Fitting a helical minibinder to a Streptomyces SH3b domain-containing protein

A surface that mixes acidic loops, basic side chains and aromatic rings poses a chemical problem: a charge that suits one patch may be repelled by the next. Our target, an SH3b domain-containing protein from Streptomyces, presents such a surface to a two-helix binder of 65 residues. All structures and outcomes here are computed predictions, unverified by measurement.

Target sequence: MLSSVKTALALTVGGLALGLLGAATSATAADQIRTPVAGATADQASGAAAYTKYGRVTASTGVKIRSRATTYSGVLGSFYSGAKIALVCKVYGQDVDGNNIWYKLDHRSGWVTARYVKNLDYIPWCR

Starting binder: SNQAEETAEAERFLEEMQRILFRMRRMRERLGLSEAQARELDNFIDEALYLIGEVRREKRRRAAQ

Backbone model:
Amino acid sequence: MLSSVKTALALTVGGLALGLLGAATSATAADQIRTPVAGATADQASGAAAYTKYGRVTASTGVKIRSRATTYSGVLGSFYSGAKIALVCKVYGQDVDGNNIWYKLDHRSGWVTARYVKNLDYIPWCR
Amino acid sequence: SNQAEETAEAERFLEEMQRILFRMRRMRERLGLSEAQARELDNFIDEALYLIGEVRREKRRRAAQ
């Protein structure tokens, strides 16, 4: 348990260094692989669909949809475990198990705690 | 007992890592990062916080057998 935690956090810190190097590598890779000319205009036309971001519900009991970024707000519904859900942005909210990030749902009102939802894409901060 | 001591030590370690991640999040604004670098750091912090939560869940699961 302890060694697993240290290993996981060491990989997390190492991921930071690789992330910065990866940004430089991505620029190099983009130079090697040219996008089709038509793809540039299509990216703008498909903006909403191309920018839909997802998370996966990982708690075995699912996740409740809250009216605010806190477990002290009303329950608007829930998602089942394993569900892939559309997310718009994130805010700081109530700390749940050391995680104070909450995701705003796409296509409906409500919030879910990031404690029970693993992001599949980068989720930006809400305005 | 030995198990209780290991559990307490693991919890102290997780709390320290969480404090480090919150400090990194605060320092992000002061680092002058590009948008791409800021997104990567932000995503890294999000994933680390998620992982800490999963480790705590596993600790509780093992304590309950």

Each step applies mutations to the incumbent, the best design so far. Residues belong to the binder unless marked as the target's.

In step 1, F44Y with R57K is likely neutral for binding, and the incumbent stays. Y44 keeps the phenylalanine's contact with target L16 but leaves target T12 and V13, while M17 and M24 make new, perhaps compensating, contacts. K57 retains a positive charge but only grazes target R115.

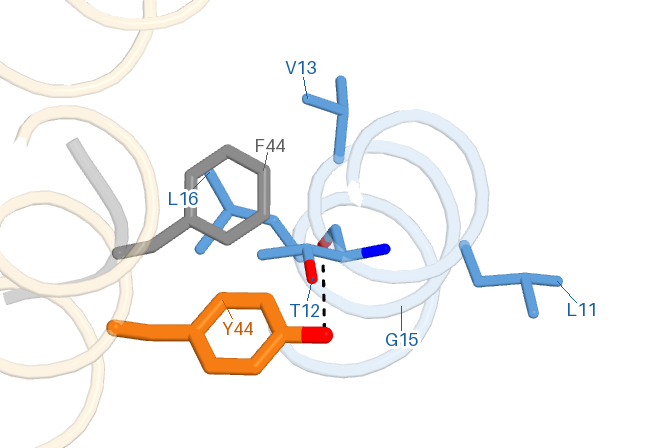
F44Y near target T12, V13 and L16, with the old side chain gray, the new orange and the target blue. Dashes in these pictures mark polar contacts in a single prediction; the text follows the consensus of the predictions, so the two can differ.

Step 2, R25V with R28Q, gives a far weaker predicted binder, with no reliable placement on the target. R25 hydrogen-bonds to target Y92 and lies against both it and target W125, which R28 merely brushes. Valine's short reach is a plausible cause.

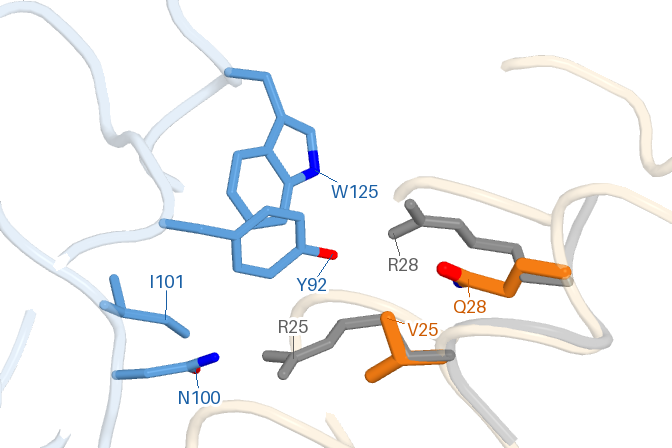
R25V and R28Q, overlaid on the incumbent's pose, near target Y92 and W125.

Under L14E and D42K, step 3, predicted binding is severely impaired, and the arrangement becomes uncertain. L14 has no lasting contact, but D42 forms a salt bridge with target K90 and hydrogen bonds with target Y122 and W125. Lysine would presumably turn that charge attraction into repulsion.

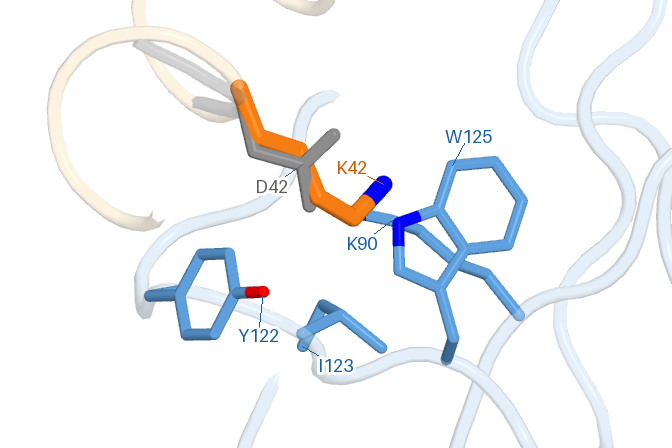
D42K overlaid near target K90, Y122 and W125.

Were the binder to take on F22R and R57D, step 4, the expected result would be better binding. F22 only skims a target loop, whereas R22 pairs with target D95 and hydrogen-bonds to the backbone of target G98. D57 replaces a like-charge encounter with a salt bridge to target R115, although it sits near target D97. Either mutation could explain the gain, and both carry forward.

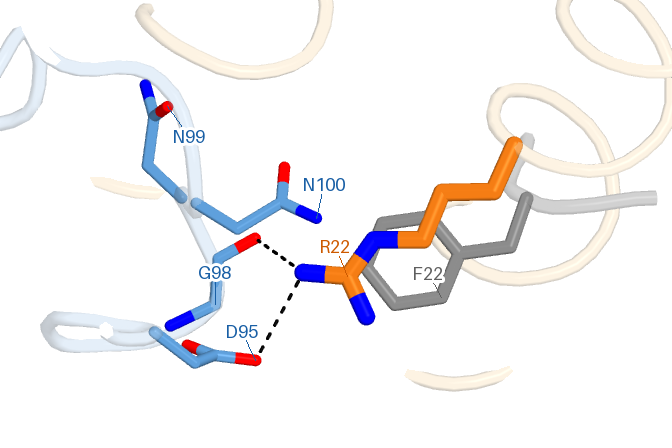
F22R beside target D95 and G98.

In step 5, L49Q with D57Y is likely very detrimental. Q49 turns a marginal loop contact into packing against target N99 and a hydrogen bond to target N100. However, Y57 forfeits the salt bridge to target R115, and R22 loses its links to the loop, losses that apparently outweigh the gain.

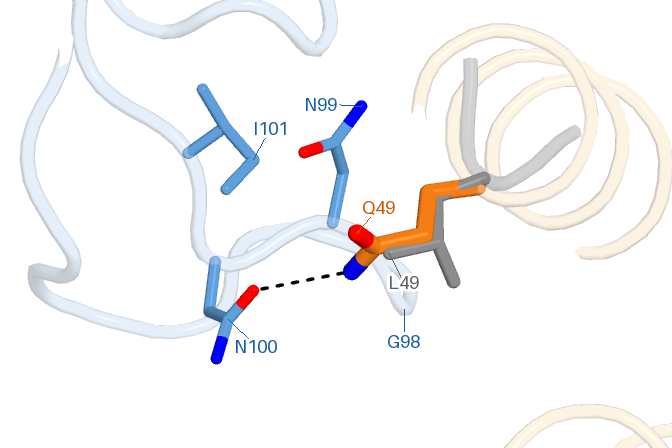
L49Q beside target N99 and N100.

Step 6, E54K with R60H, yields a much weaker predicted hit with no dependable pose. The incumbent pairs E54 with target R115 and R60 with target D97. Reversing one charge and largely removing the other probably undoes both salt bridges.

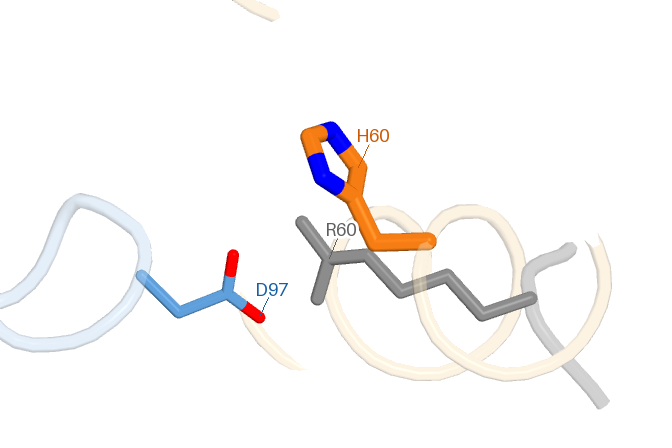
R60H overlaid near target D97.

With R39G and R60L, step 7, modelled binding falls sharply. Glycine gives up most of R39's packing against target Y122 and may loosen the helix, while leucine cannot replace R60's salt bridge to target D97.

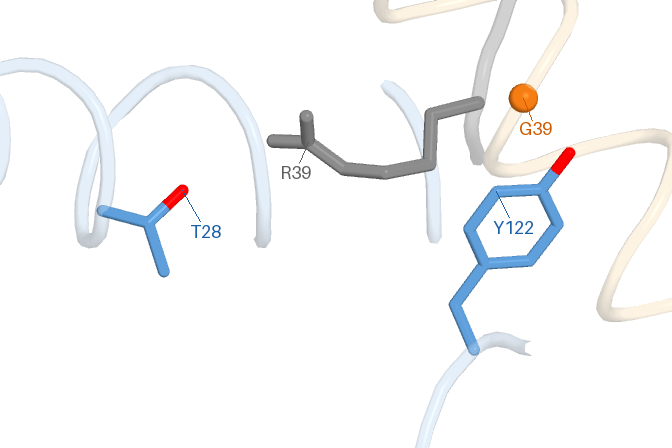
R39G beside target Y122.

Adopting R22L and Y50Q, step 8, would be expected to weaken binding. L22 loses the salt bridge to target D95. Y50 spreads across target T58, R115, V117 and K118; in a shifted pose, Q50 packs against only the last, though it hydrogen-bonds to the target backbone at A114 and V117. Those bonds seem insufficient compensation.

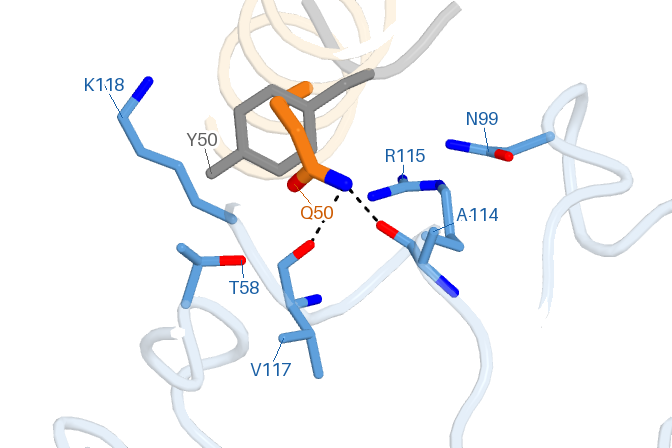
Y50Q among target T58, A114, V117 and K118.

In step 9, E15R with Y50F is likely beneficial, and both enter the incumbent. Position 15 makes no steady contact before or after. F50 sheds the hydrogen bond to target T58 but still rests on target T58, V117 and K118, suggesting that the hydroxyl is dispensable. E54 also loses its salt bridge, so the contacts do not explain the gain.

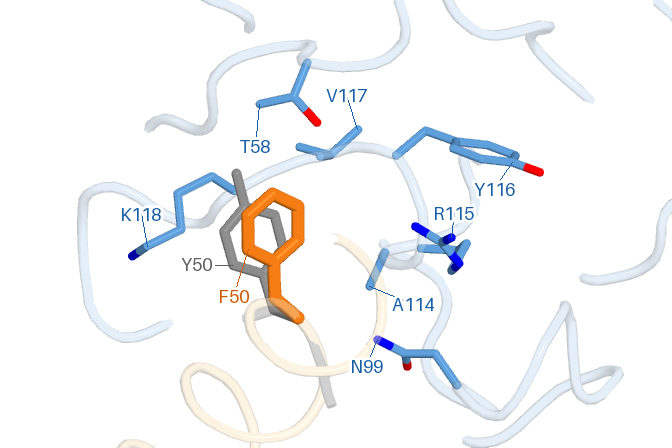
Y50F against target T58, V117 and K118.

Step 10, Q37L with G53D, produces a far weaker predicted binder that cannot be placed with confidence. Q37 touches target A23, and the backbone of G53 hydrogen-bonds to target R115. Aspartate looks complementary to that arginine, but so close an approach may leave no room for a side chain.

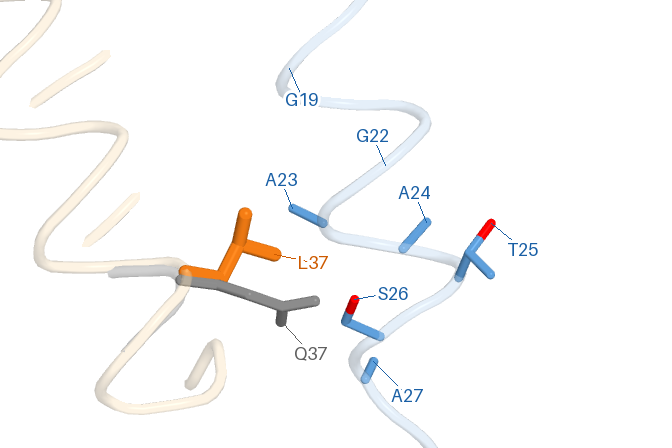
Q37L overlaid near target A23.

Under F50L, E54R and R60P, step 11, computed binding is greatly impaired, with no trustworthy pose. Several causes are plausible: leucine removes the ring lying on target V117 and K118, arginine brings positive charge near target R115, and proline removes the partner of target D97 while straining the helix.

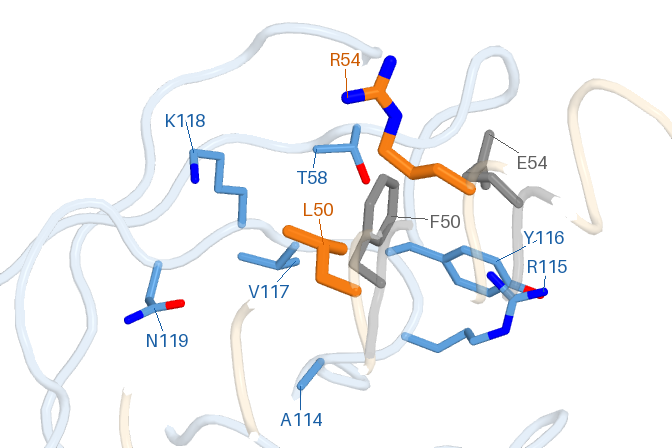
F50L and E54R near target T58, R115 and K118.

Were E35H and E47P introduced, step 12, the predicted result would be a large loss of binding, with no settled complex. E35 has no stable contact, whereas E47 pairs with target K118. Proline removes that charge and, lacking a backbone NH, probably disrupts the middle of the second helix.

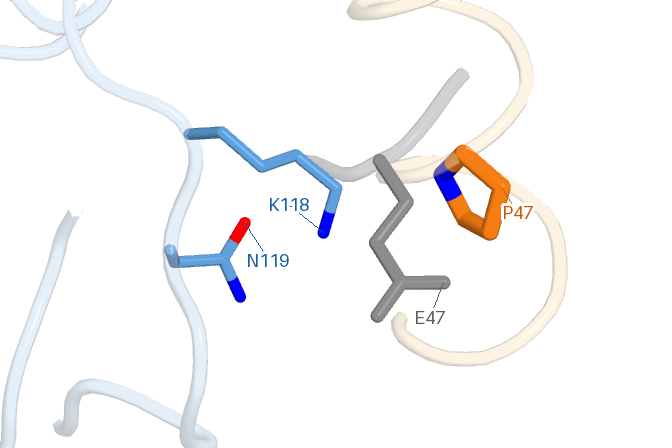
E47P overlaid near target K118 and N119.

In step 13, R25M with R56S is likely detrimental. M25 keeps contact with target Y92 but not target W125, and S56 hydrogen-bonds to target D97 without arginine's salt bridge. The binder shifts, and N43 loses its hold on target N119 and Y122. Each replacement appears to do only part of arginine's job.

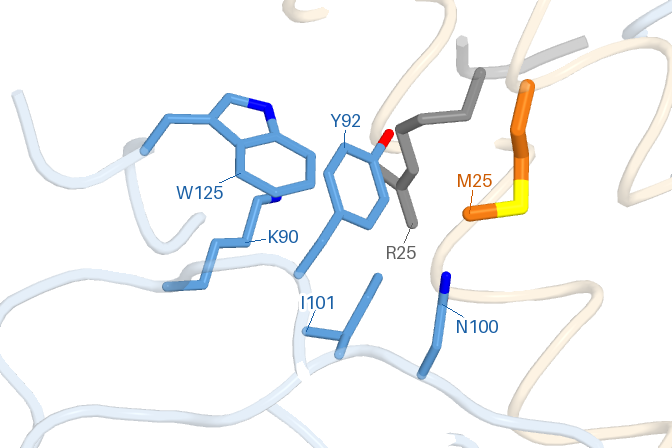
R25M beside target Y92 and W125.

Step 14, Q37A with G53D, is a far weaker hit in the prediction, its position unresolved. Alanine shortens the side chain that meets target A23. The mutation shared with step 10, however, is G53D, which strengthens the suspicion of crowding against target R115 without proving it.

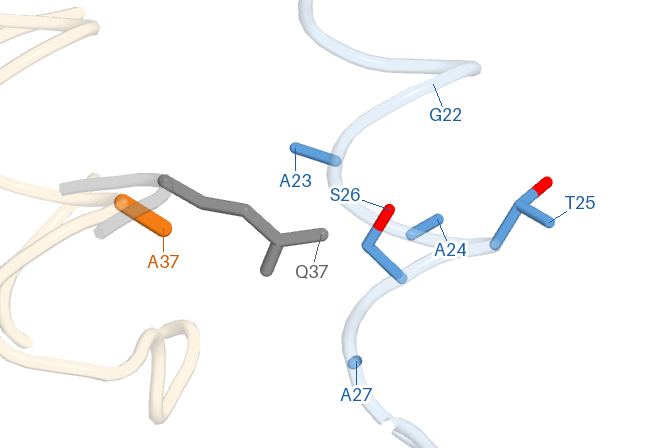
Q37A overlaid near target A23.

With G32P and Q37E, step 15, predicted binding is impaired. E37 loses the contact with target A23, while position 32, in the loop between the helices, stays clear of the target. Proline may reshape that turn: the pose moves, R22 loses its bond to target G98, and R25 leaves target W125.

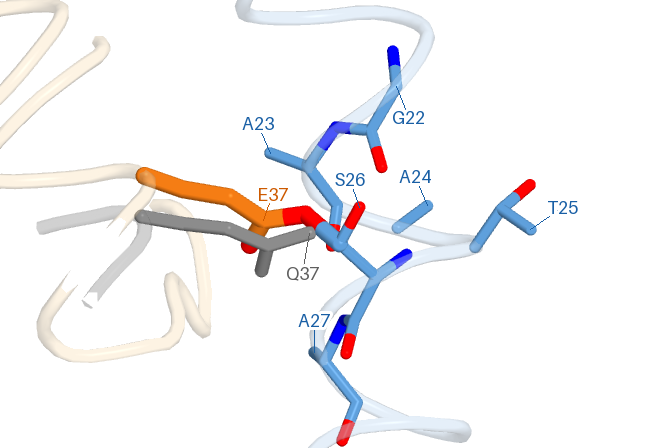
Q37E near target A23.

Taking on D42Y, F50Q and D57E, step 16, would bring a steep predicted loss and no credible pose. Tyrosine removes the charge facing target K90, glutamine removes the ring on target V117 and K118, and glutamate lengthens the partner of target R115. Their effects cannot be separated.

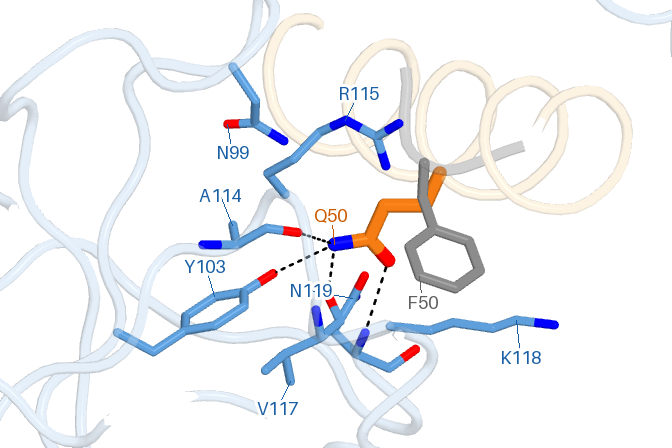
F50Q near target R115, V117 and K118.

In step 17, Q18M, L41E and A48I together are likely very harmful to binding. M18 loses glutamine's contact with target G98, E41 puts a charge beside hydrophobic target L20, and I48 loses alanine's faint contact with target T12. R22 and R25 also lose contacts, perhaps because the helices pack differently.

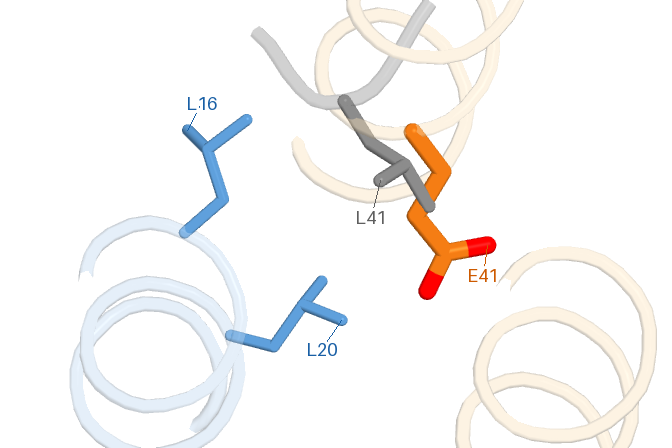
L41E near target L16 and L20.

Step 18, combining R28V, Q37L and D46N, gives a stronger predicted hit, which becomes the incumbent. V28 and L37 no longer engage target W125 and A23. N46 exchanges a salt bridge to target K90 for hydrogen bonds to target Y103 and N119, and the pose shifts, bringing R26 onto target Y92. An amide, able to donate and accept hydrogen bonds, may suit this spot better, but the credit belongs to the set.

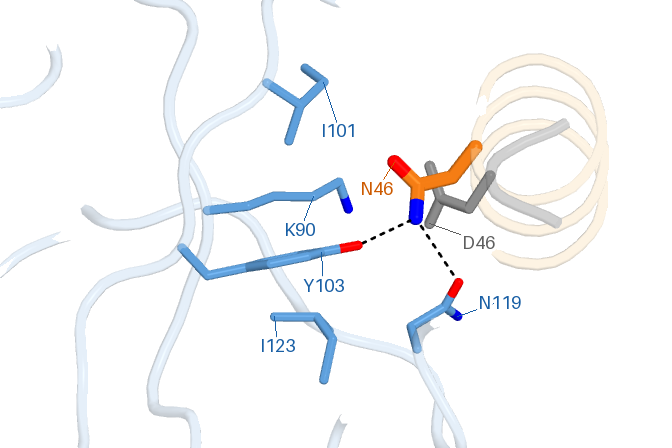
D46N among target K90, Y103 and N119.

Under Q18E, N43Y and F50Y, step 19, modelled binding is badly impaired, with no convincing placement. Earlier incumbents accommodate Y50, so suspicion falls more on the others. E18 brings negative charge to the acidic loop around target G98, and bulky Y43 may not fit where asparagine meets target N119 and Y122.

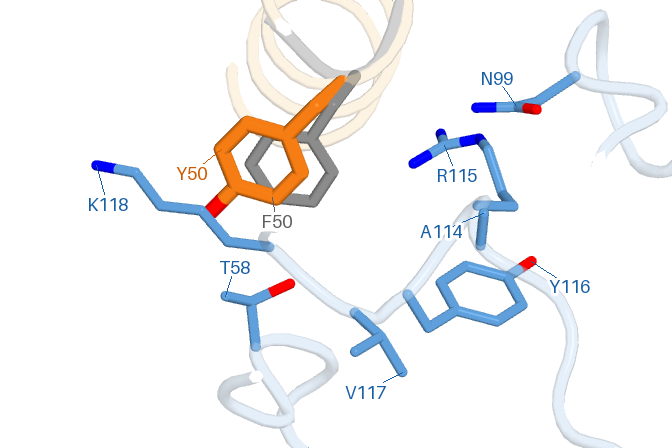
F50Y overlaid near target T58, V117 and K118.

The best design overall is that of step 18, predicted to bind far better than the start and with a confidently modelled interface. It carries E15R, F22R, R28V, Q37L, D46N, Y50F and R57D.

Final binder: SNQAEETAEAERFLREMQRILRRMRRMVERLGLSEALARELDNFINEALFLIGEVRDEKRRRAAQ

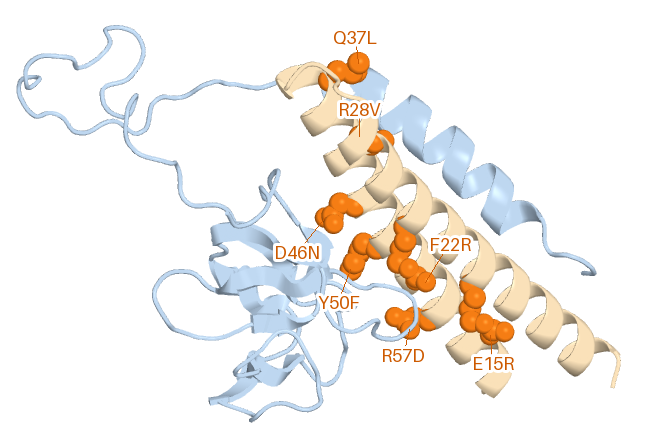
The final complex, with the target pale blue, the binder pale orange and side chains that differ from the start as orange spheres.

The predictions favor charges matched patch by patch: arginines at 22, 56 and 60 for target D95 and D97, and aspartates at 42 and 57 for target K90 and R115. They also favor a long arginine at 25 across target Y92 and W125, an aromatic ring at 50, and compact amides at 43 and 46 around target N119. Glycine at 53 appears to let the backbone approach target R115.

They disfavor positive charge at 42 or 54, aspartate at 53, proline within the second helix, and trimming the arginines that lie on the target's rings or reach its acidic loop. Because every step changes several residues, each of these preferences remains an inference.